# A nanobody on the helical face of Asl7359

A phenylalanine stands out among the helices of Asl7359, a protein from the Nostocaceae. It shares the site with a leucine and a methionine, several acidic side chains, a glutamine and a loop lysine. The binder is a nanobody, and every structure and outcome described here comes from computational prediction, not from experiment.

Target sequence: MNNTTKNTLSSEMSDEDWFNLGKSDAWAGKPKTPPEQDAQAASMYDLGYAEGEITHSPTQTPKAQQ

Starting nanobody: QVQLVESGGGLVQPGGSLRLSCAASGIILSRAVMGWYRQAPGKQRELVARSITKSLINYADSVKGRFTISRDNDKSTVYLQMNSLKPEDTAVYYCNIRYIDQETGRPADSWGQGTQVTVSS

Numbering runs sequentially along each chain and follows no antibody scheme. The target's phenylalanine is F19, and its leucine is L47. All changes are made in the nanobody, and each variant is built on, and compared with, the best design so far.

## The polar contacts around D15, Q40 and E51

T53->N, in CDR2, ranks far lower than the starting design. Threonine rests against the target's D15 and E16, whereas with asparagine the nanobody cannot be placed reliably. Asparagine is also small and polar, but it lacks threonine's branched shape and methyl group, which may matter for the fit.

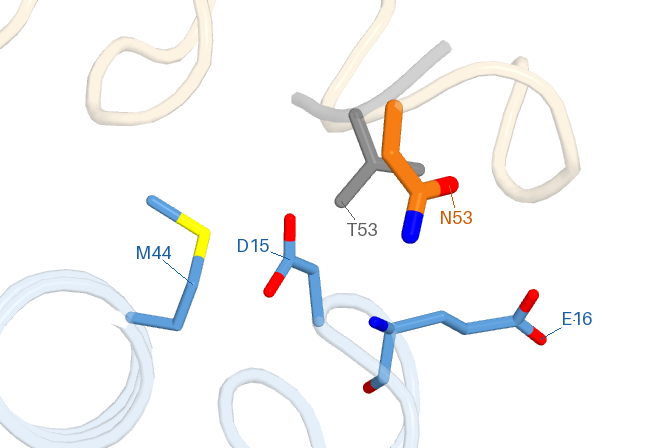
T53->N beside the target's D15, E16 and M44, with the old side chain gray, the new one orange and target residues blue. Each close-up shows one of several predicted models, with close polar atoms joined by dashes; the description keeps to bonds found in a majority of the models.

With S30->E in CDR1, predicted binding is essentially unchanged, and serine stays. Serine hydrogen-bonds to the target's Q40 through both backbone and side chain, while glutamate keeps only the backbone bond. The hydroxyl therefore seems dispensable.

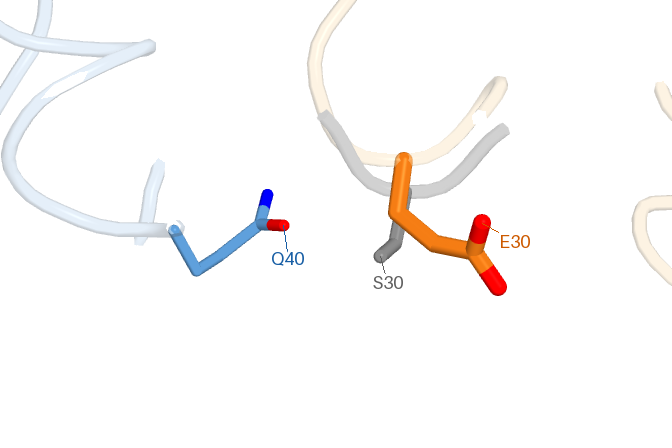
S30->E near the target's Q40.

The pair R50->Y in CDR2 and G105->Q in CDR3 scores below the starting design. Arginine's salt bridge to the target's E51 gives way to a glancing contact from uncharged tyrosine. Glycine's backbone hydrogen bond to the target's K32 also disappears, with glutamine only brushing the lysine. Either loss could contribute.

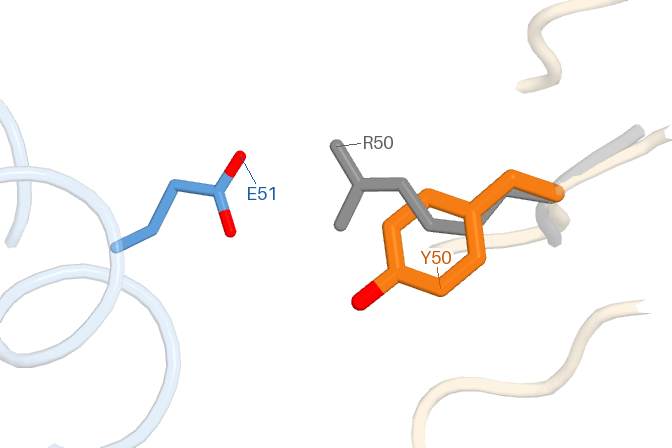
R50->Y near the target's E51.

T53->W is predicted to bind far worse. Threonine's contacts with the target's D15 and E16 are replaced by no dependable arrangement of the complex. A bulky indole probably cannot fit where the short side chain sits.

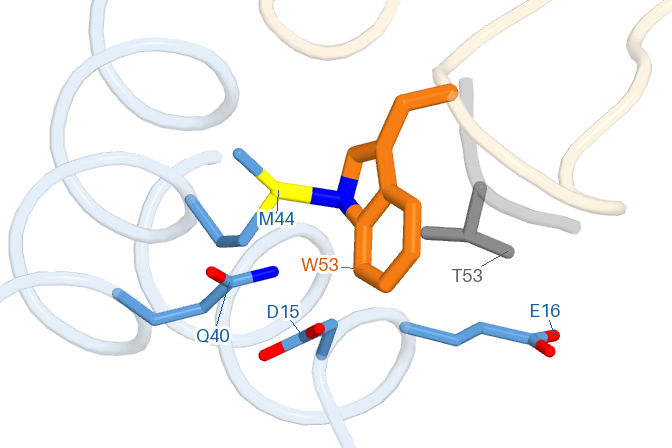
T53->W with the target's D15, E16, Q40 and M44.

## The nonpolar patch at F19 and L47

Together, A32->V and V33->I in CDR1 rank about level with the starting design and are not kept. Valine at 32, like alanine, only grazes the target's M44 and L47. At 33, valine lies against L47, and the longer isoleucine reaches the target's F19 as well, yet the pair brings no net gain.

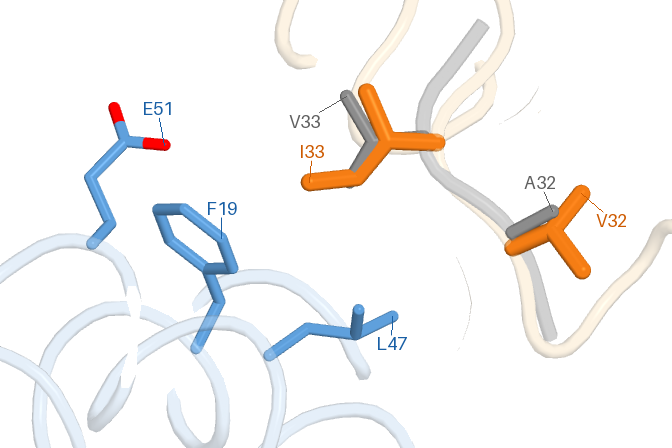
V33->I and A32->V with the target's F19, L47 and E51.

Predicted affinity decreases sharply with V33->T and the CDR3 change I100->E. Both original residues lean on the target's L47, and I100 also meets its D46, but the variant has no trustworthy docked structure. A hydroxyl and a carboxylate are plausibly poor partners for leucine, and glutamate could repel D46. Their separate effects are unknown.

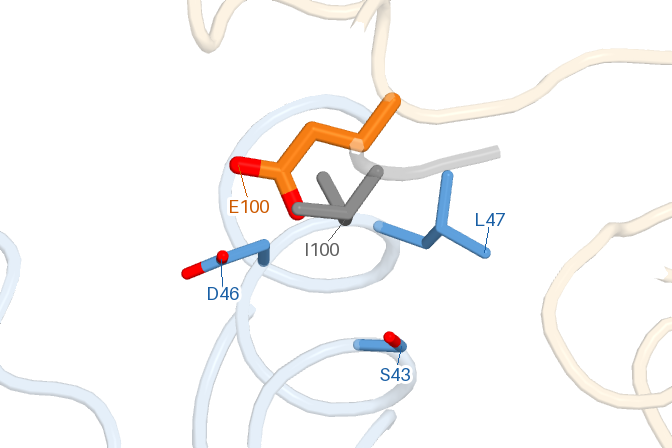
I100->E with the target's S43, D46 and L47.

A32->L combined with I52->F in CDR2 scores far below the starting design. Alanine lies at the fringe of the target's M44 and L47, and isoleucine sits against its F19. With both enlarged, the binding geometry becomes uncertain. Crowding at either position is a reasonable guess, even though both replacements are hydrophobic.

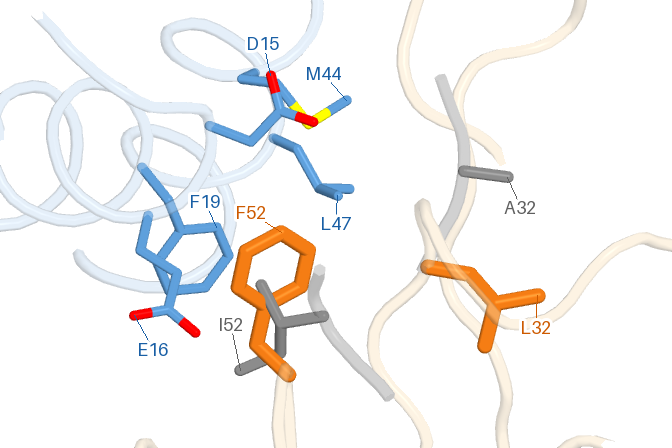
I52->F and A32->L with the target's D15, E16, F19, M44 and L47.

For L56->F in CDR2 with G105->E, the ranking hardly moves, and neither is adopted. Phenylalanine lies along the target's E16 as leucine does. Glutamate gives up the backbone bond to the target's K32 and forms no salt bridge in return. That bond may be expendable, which hints, without proving it, that R50->Y caused the earlier decline.

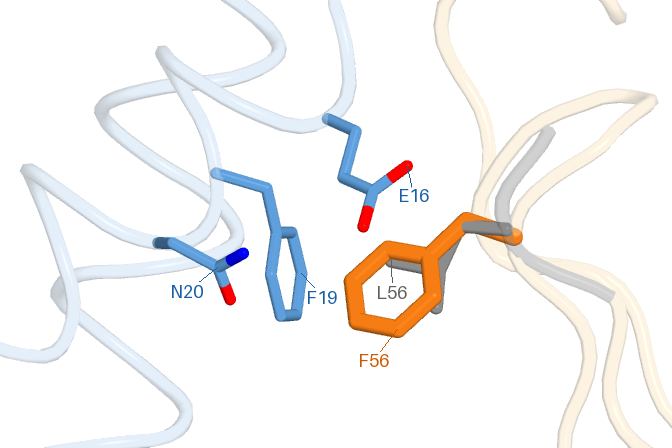
L56->F with the target's E16, F19 and N20.

V33->I on its own ranks higher and becomes the best design so far. Isoleucine retains valine's contact with the target's L47 and extends to F19, so one additional carbon appears to bridge these nonpolar side chains. The same change gave no gain alongside A32->V, suggesting that valine at 32 offset the benefit.

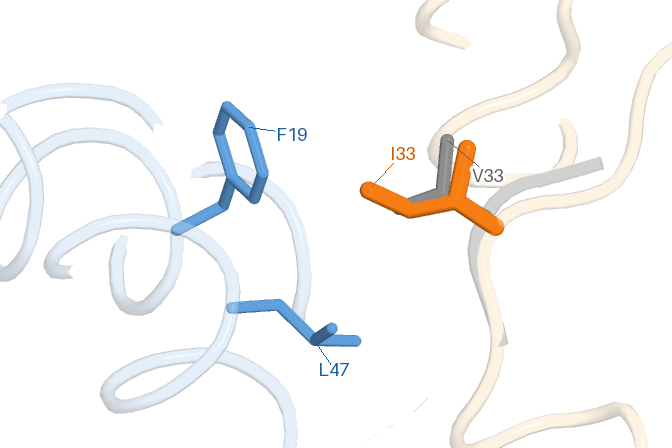
V33->I with the target's F19 and L47.

After I52->V, predicted binding is about the same, so isoleucine remains. Both side chains rest on the target's F19. The shorter branched residue apparently covers enough of the ring.

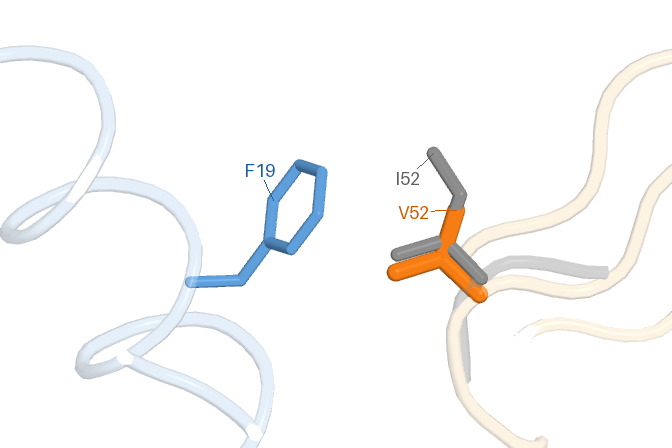
I52->V beside the target's F19.

## K32 and the acidic margins

Y99->F with G105->D, both in CDR3, scores level with the best design so far and is set aside. Either ring at 99 only skims the target's L47, and aspartate preserves the backbone bond to its K32. The nanobody's R106 gains a salt bridge to the target's E53 but also approaches the positive K32, so attraction and repulsion may cancel.

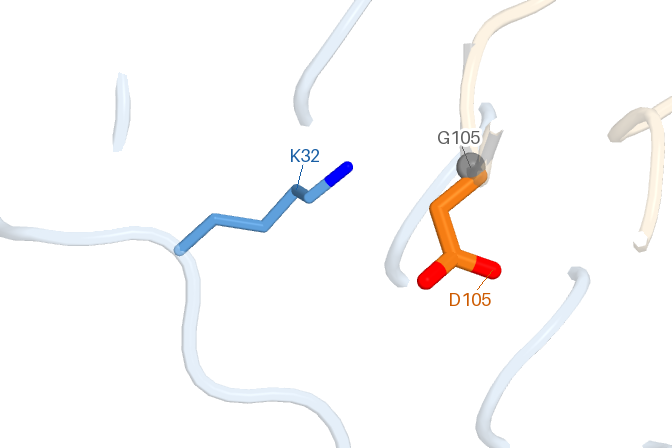
G105->D near the target's K32.

With T53->R, predicted binding is greatly reduced. In the best design so far, threonine both nestles against the target's D15 and E16 and hydrogen-bonds to E16. Arginine leaves the nanobody without a well-defined placement. Its charge should suit these acids, so shape probably outweighs charge here.

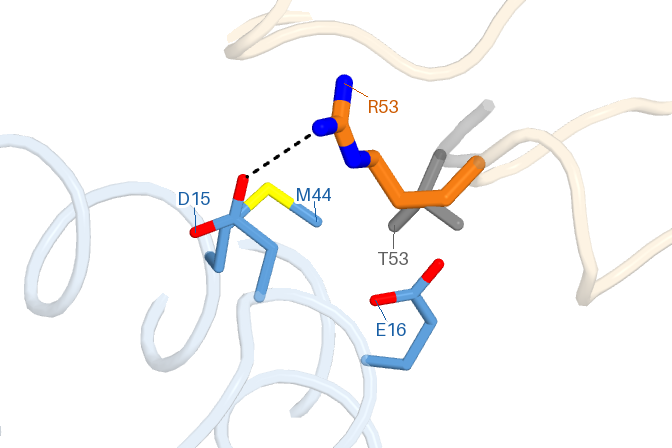
T53->R with the target's D15, E16 and M44.

N58->E, at the end of CDR2, and Q102->E in CDR3 leave the ranking much as it was and are dropped. Neither original residue engages the target consistently, and glutamate at 102 does not either. Glutamate at 58 comes near the target's negative E51, and the nanobody's I33 loses touch with the target's F19. The contacts do not explain why this costs so little.

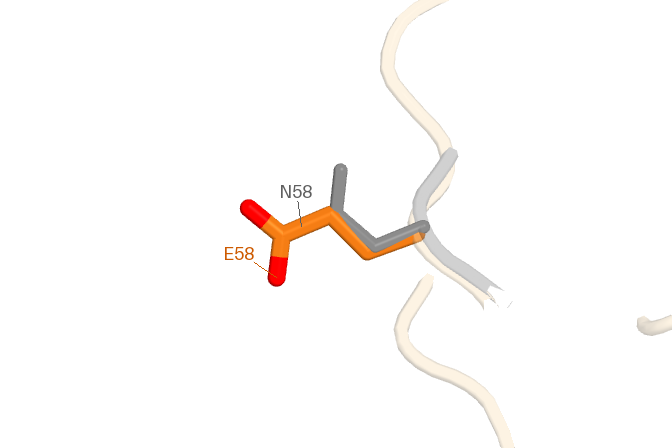
N58->E, with no target residue close enough to be drawn.

## The surface from E16 to A50

The variant carrying I33->Y is predicted to bind much worse. Tyrosine meets the target's F19 and L47 just as isoleucine does, but the nanobody's R31 comes away from the target's A39. The large ring may push CDR1 out of position, so touching the same partners need not mean fitting them equally well.

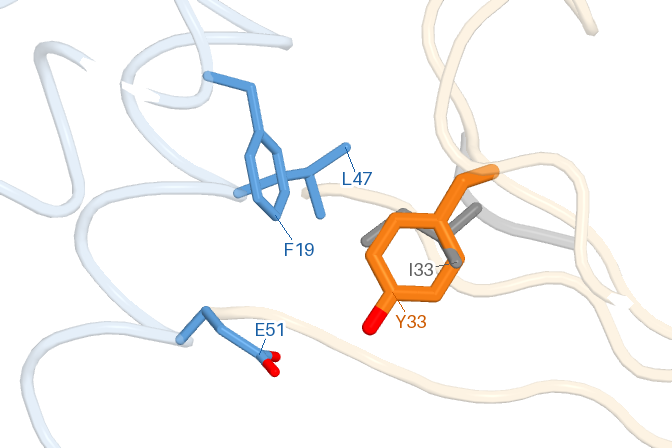
I33->Y with the target's F19, L47 and E51.

S55->E in CDR2 scores about the same as the best design so far, which keeps its serine. A hydrogen bond to the target's E16 is exchanged for a negative charge near that same acid. This looks unfavorable, and the contacts offer no reason why it is tolerated.

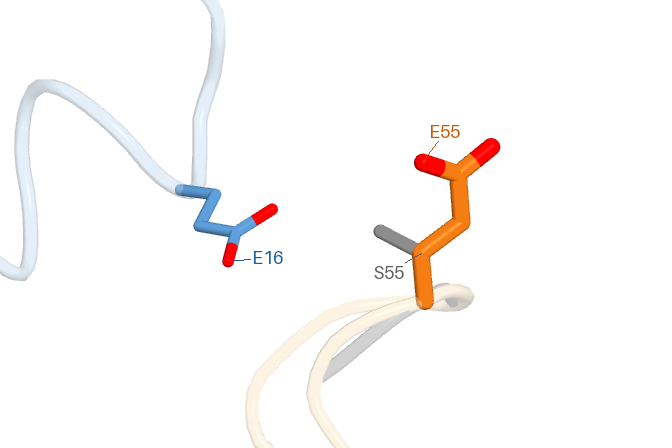
S55->E near the target's E16.

Predicted affinity increases with L56->M and the CDR3 change P107->A, and both are carried forward. Leucine at this stage contacts the target's F19, while flexible methionine lies across both E16 and F19. Alanine has only slight contact with the target's A50, against which proline was seated. Methionine's wider reach could be the source of the gain, but so could a less constrained CDR3.

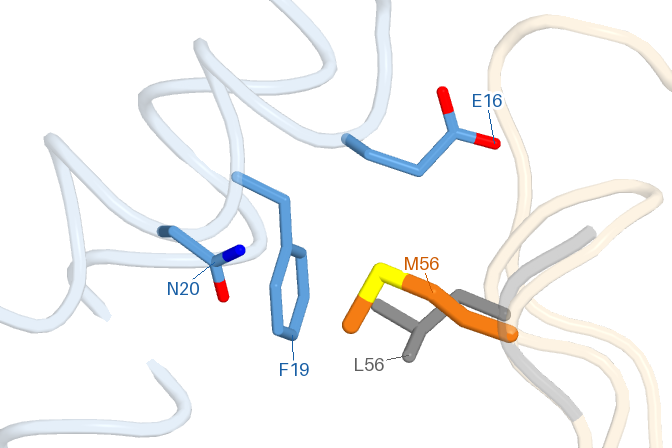
L56->M with the target's E16, F19 and N20.

Under E103->R in CDR3, predicted binding is effectively unchanged, and glutamate is retained. Neither side chain makes lasting contact with the target. Reversing a charge probably achieves little without a partner nearby, even when the target is acidic.

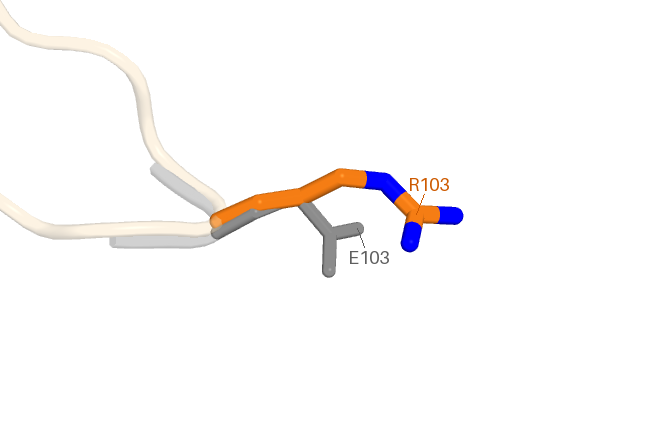
E103->R, with no target residue near enough to be shown.

T53->Q with R98->K in CDR3 ranks far below the best design so far. Glutamine touches and hydrogen-bonds to the target's D15 but abandons threonine's contacts with E16. The nanobody also loses the bond from S55 to E16 and the packing of R31 against the target's Q40. Lysine settles onto the target's L47, where arginine lightly touched L47, A50 and I54. The other results at 53 make glutamine the likelier cause, although lysine is not tested alone.

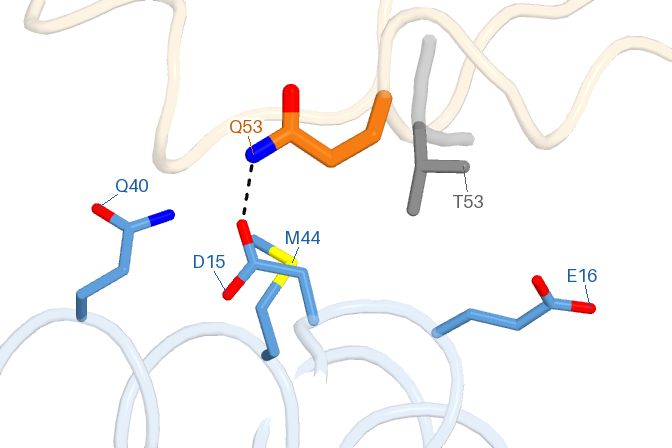
T53->Q with the target's D15, E16, Q40 and M44.

With A32->S and M34->V in CDR1, predicted binding is improved, and both changes are kept. Serine, like alanine, only brushes the target's L47, and neither residue at 34 holds a contact with the target. The contacts do not account for the gain. An effect on the loop's shape is possible, but neither change can be credited separately.

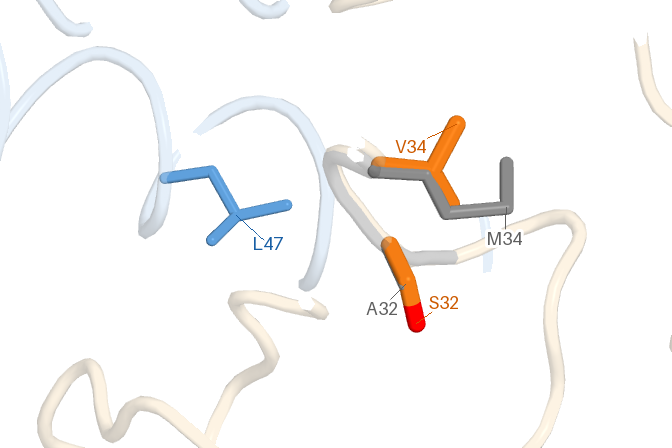
A32->S and M34->V with the target's L47.

## The whole interface

This last variant is the best overall. It carries A32->S, V33->I, M34->V, L56->M and P107->A, ranks far higher than the starting design, and has a confidently predicted interface.

Final nanobody: QVQLVESGGGLVQPGGSLRLSCAASGIILSRSIVGWYRQAPGKQRELVARSITKSMINYADSVKGRFTISRDNDKSTVYLQMNSLKPEDTAVYYCNIRYIDQETGRAADSWGQGTQVTVSS

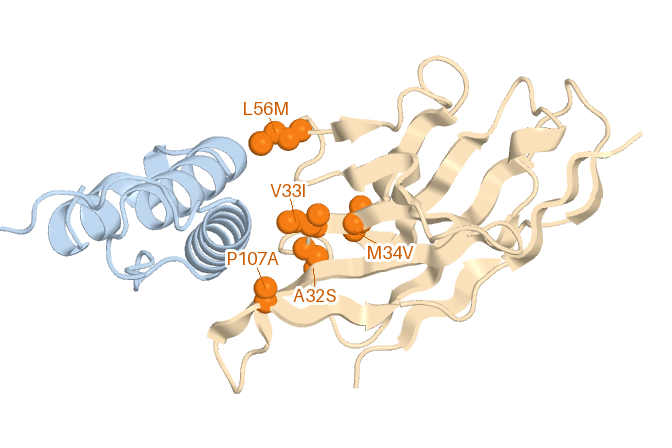
The final complex, with the target pale blue, the nanobody pale orange and side chains that differ from the start as orange spheres.

The predictions favor moderately sized aliphatic side chains over the target's F19 and L47. Isoleucine at nanobody position 33 spans both, isoleucine or valine at 52 covers F19, and I100 lies against L47 and the target's D46. Methionine at 56 reaches across the target's E16 and F19, though its support comes from a paired change.

Around this patch, the models favor threonine at nanobody position 53, fitted against the target's D15 and E16. They also support keeping R50 opposite the target's E51. The nanobody's R31 lies along the target's A39, Q40 and S43 and hydrogen-bonds to Q40, but it is never varied. Backbone bonds from nanobody positions 30 and 105 reach the target's Q40 and K32, with some freedom of side chain at both, and position 55 tolerates glutamate as well as serine.

The predictions argue most clearly against replacing the nanobody's T53 or putting tyrosine at 33. They also disfavor enlarging 32 and 52 together, or making 33 and 100 polar together. Adding charges at the margins brings no predicted benefit, and close fit appears to count for more.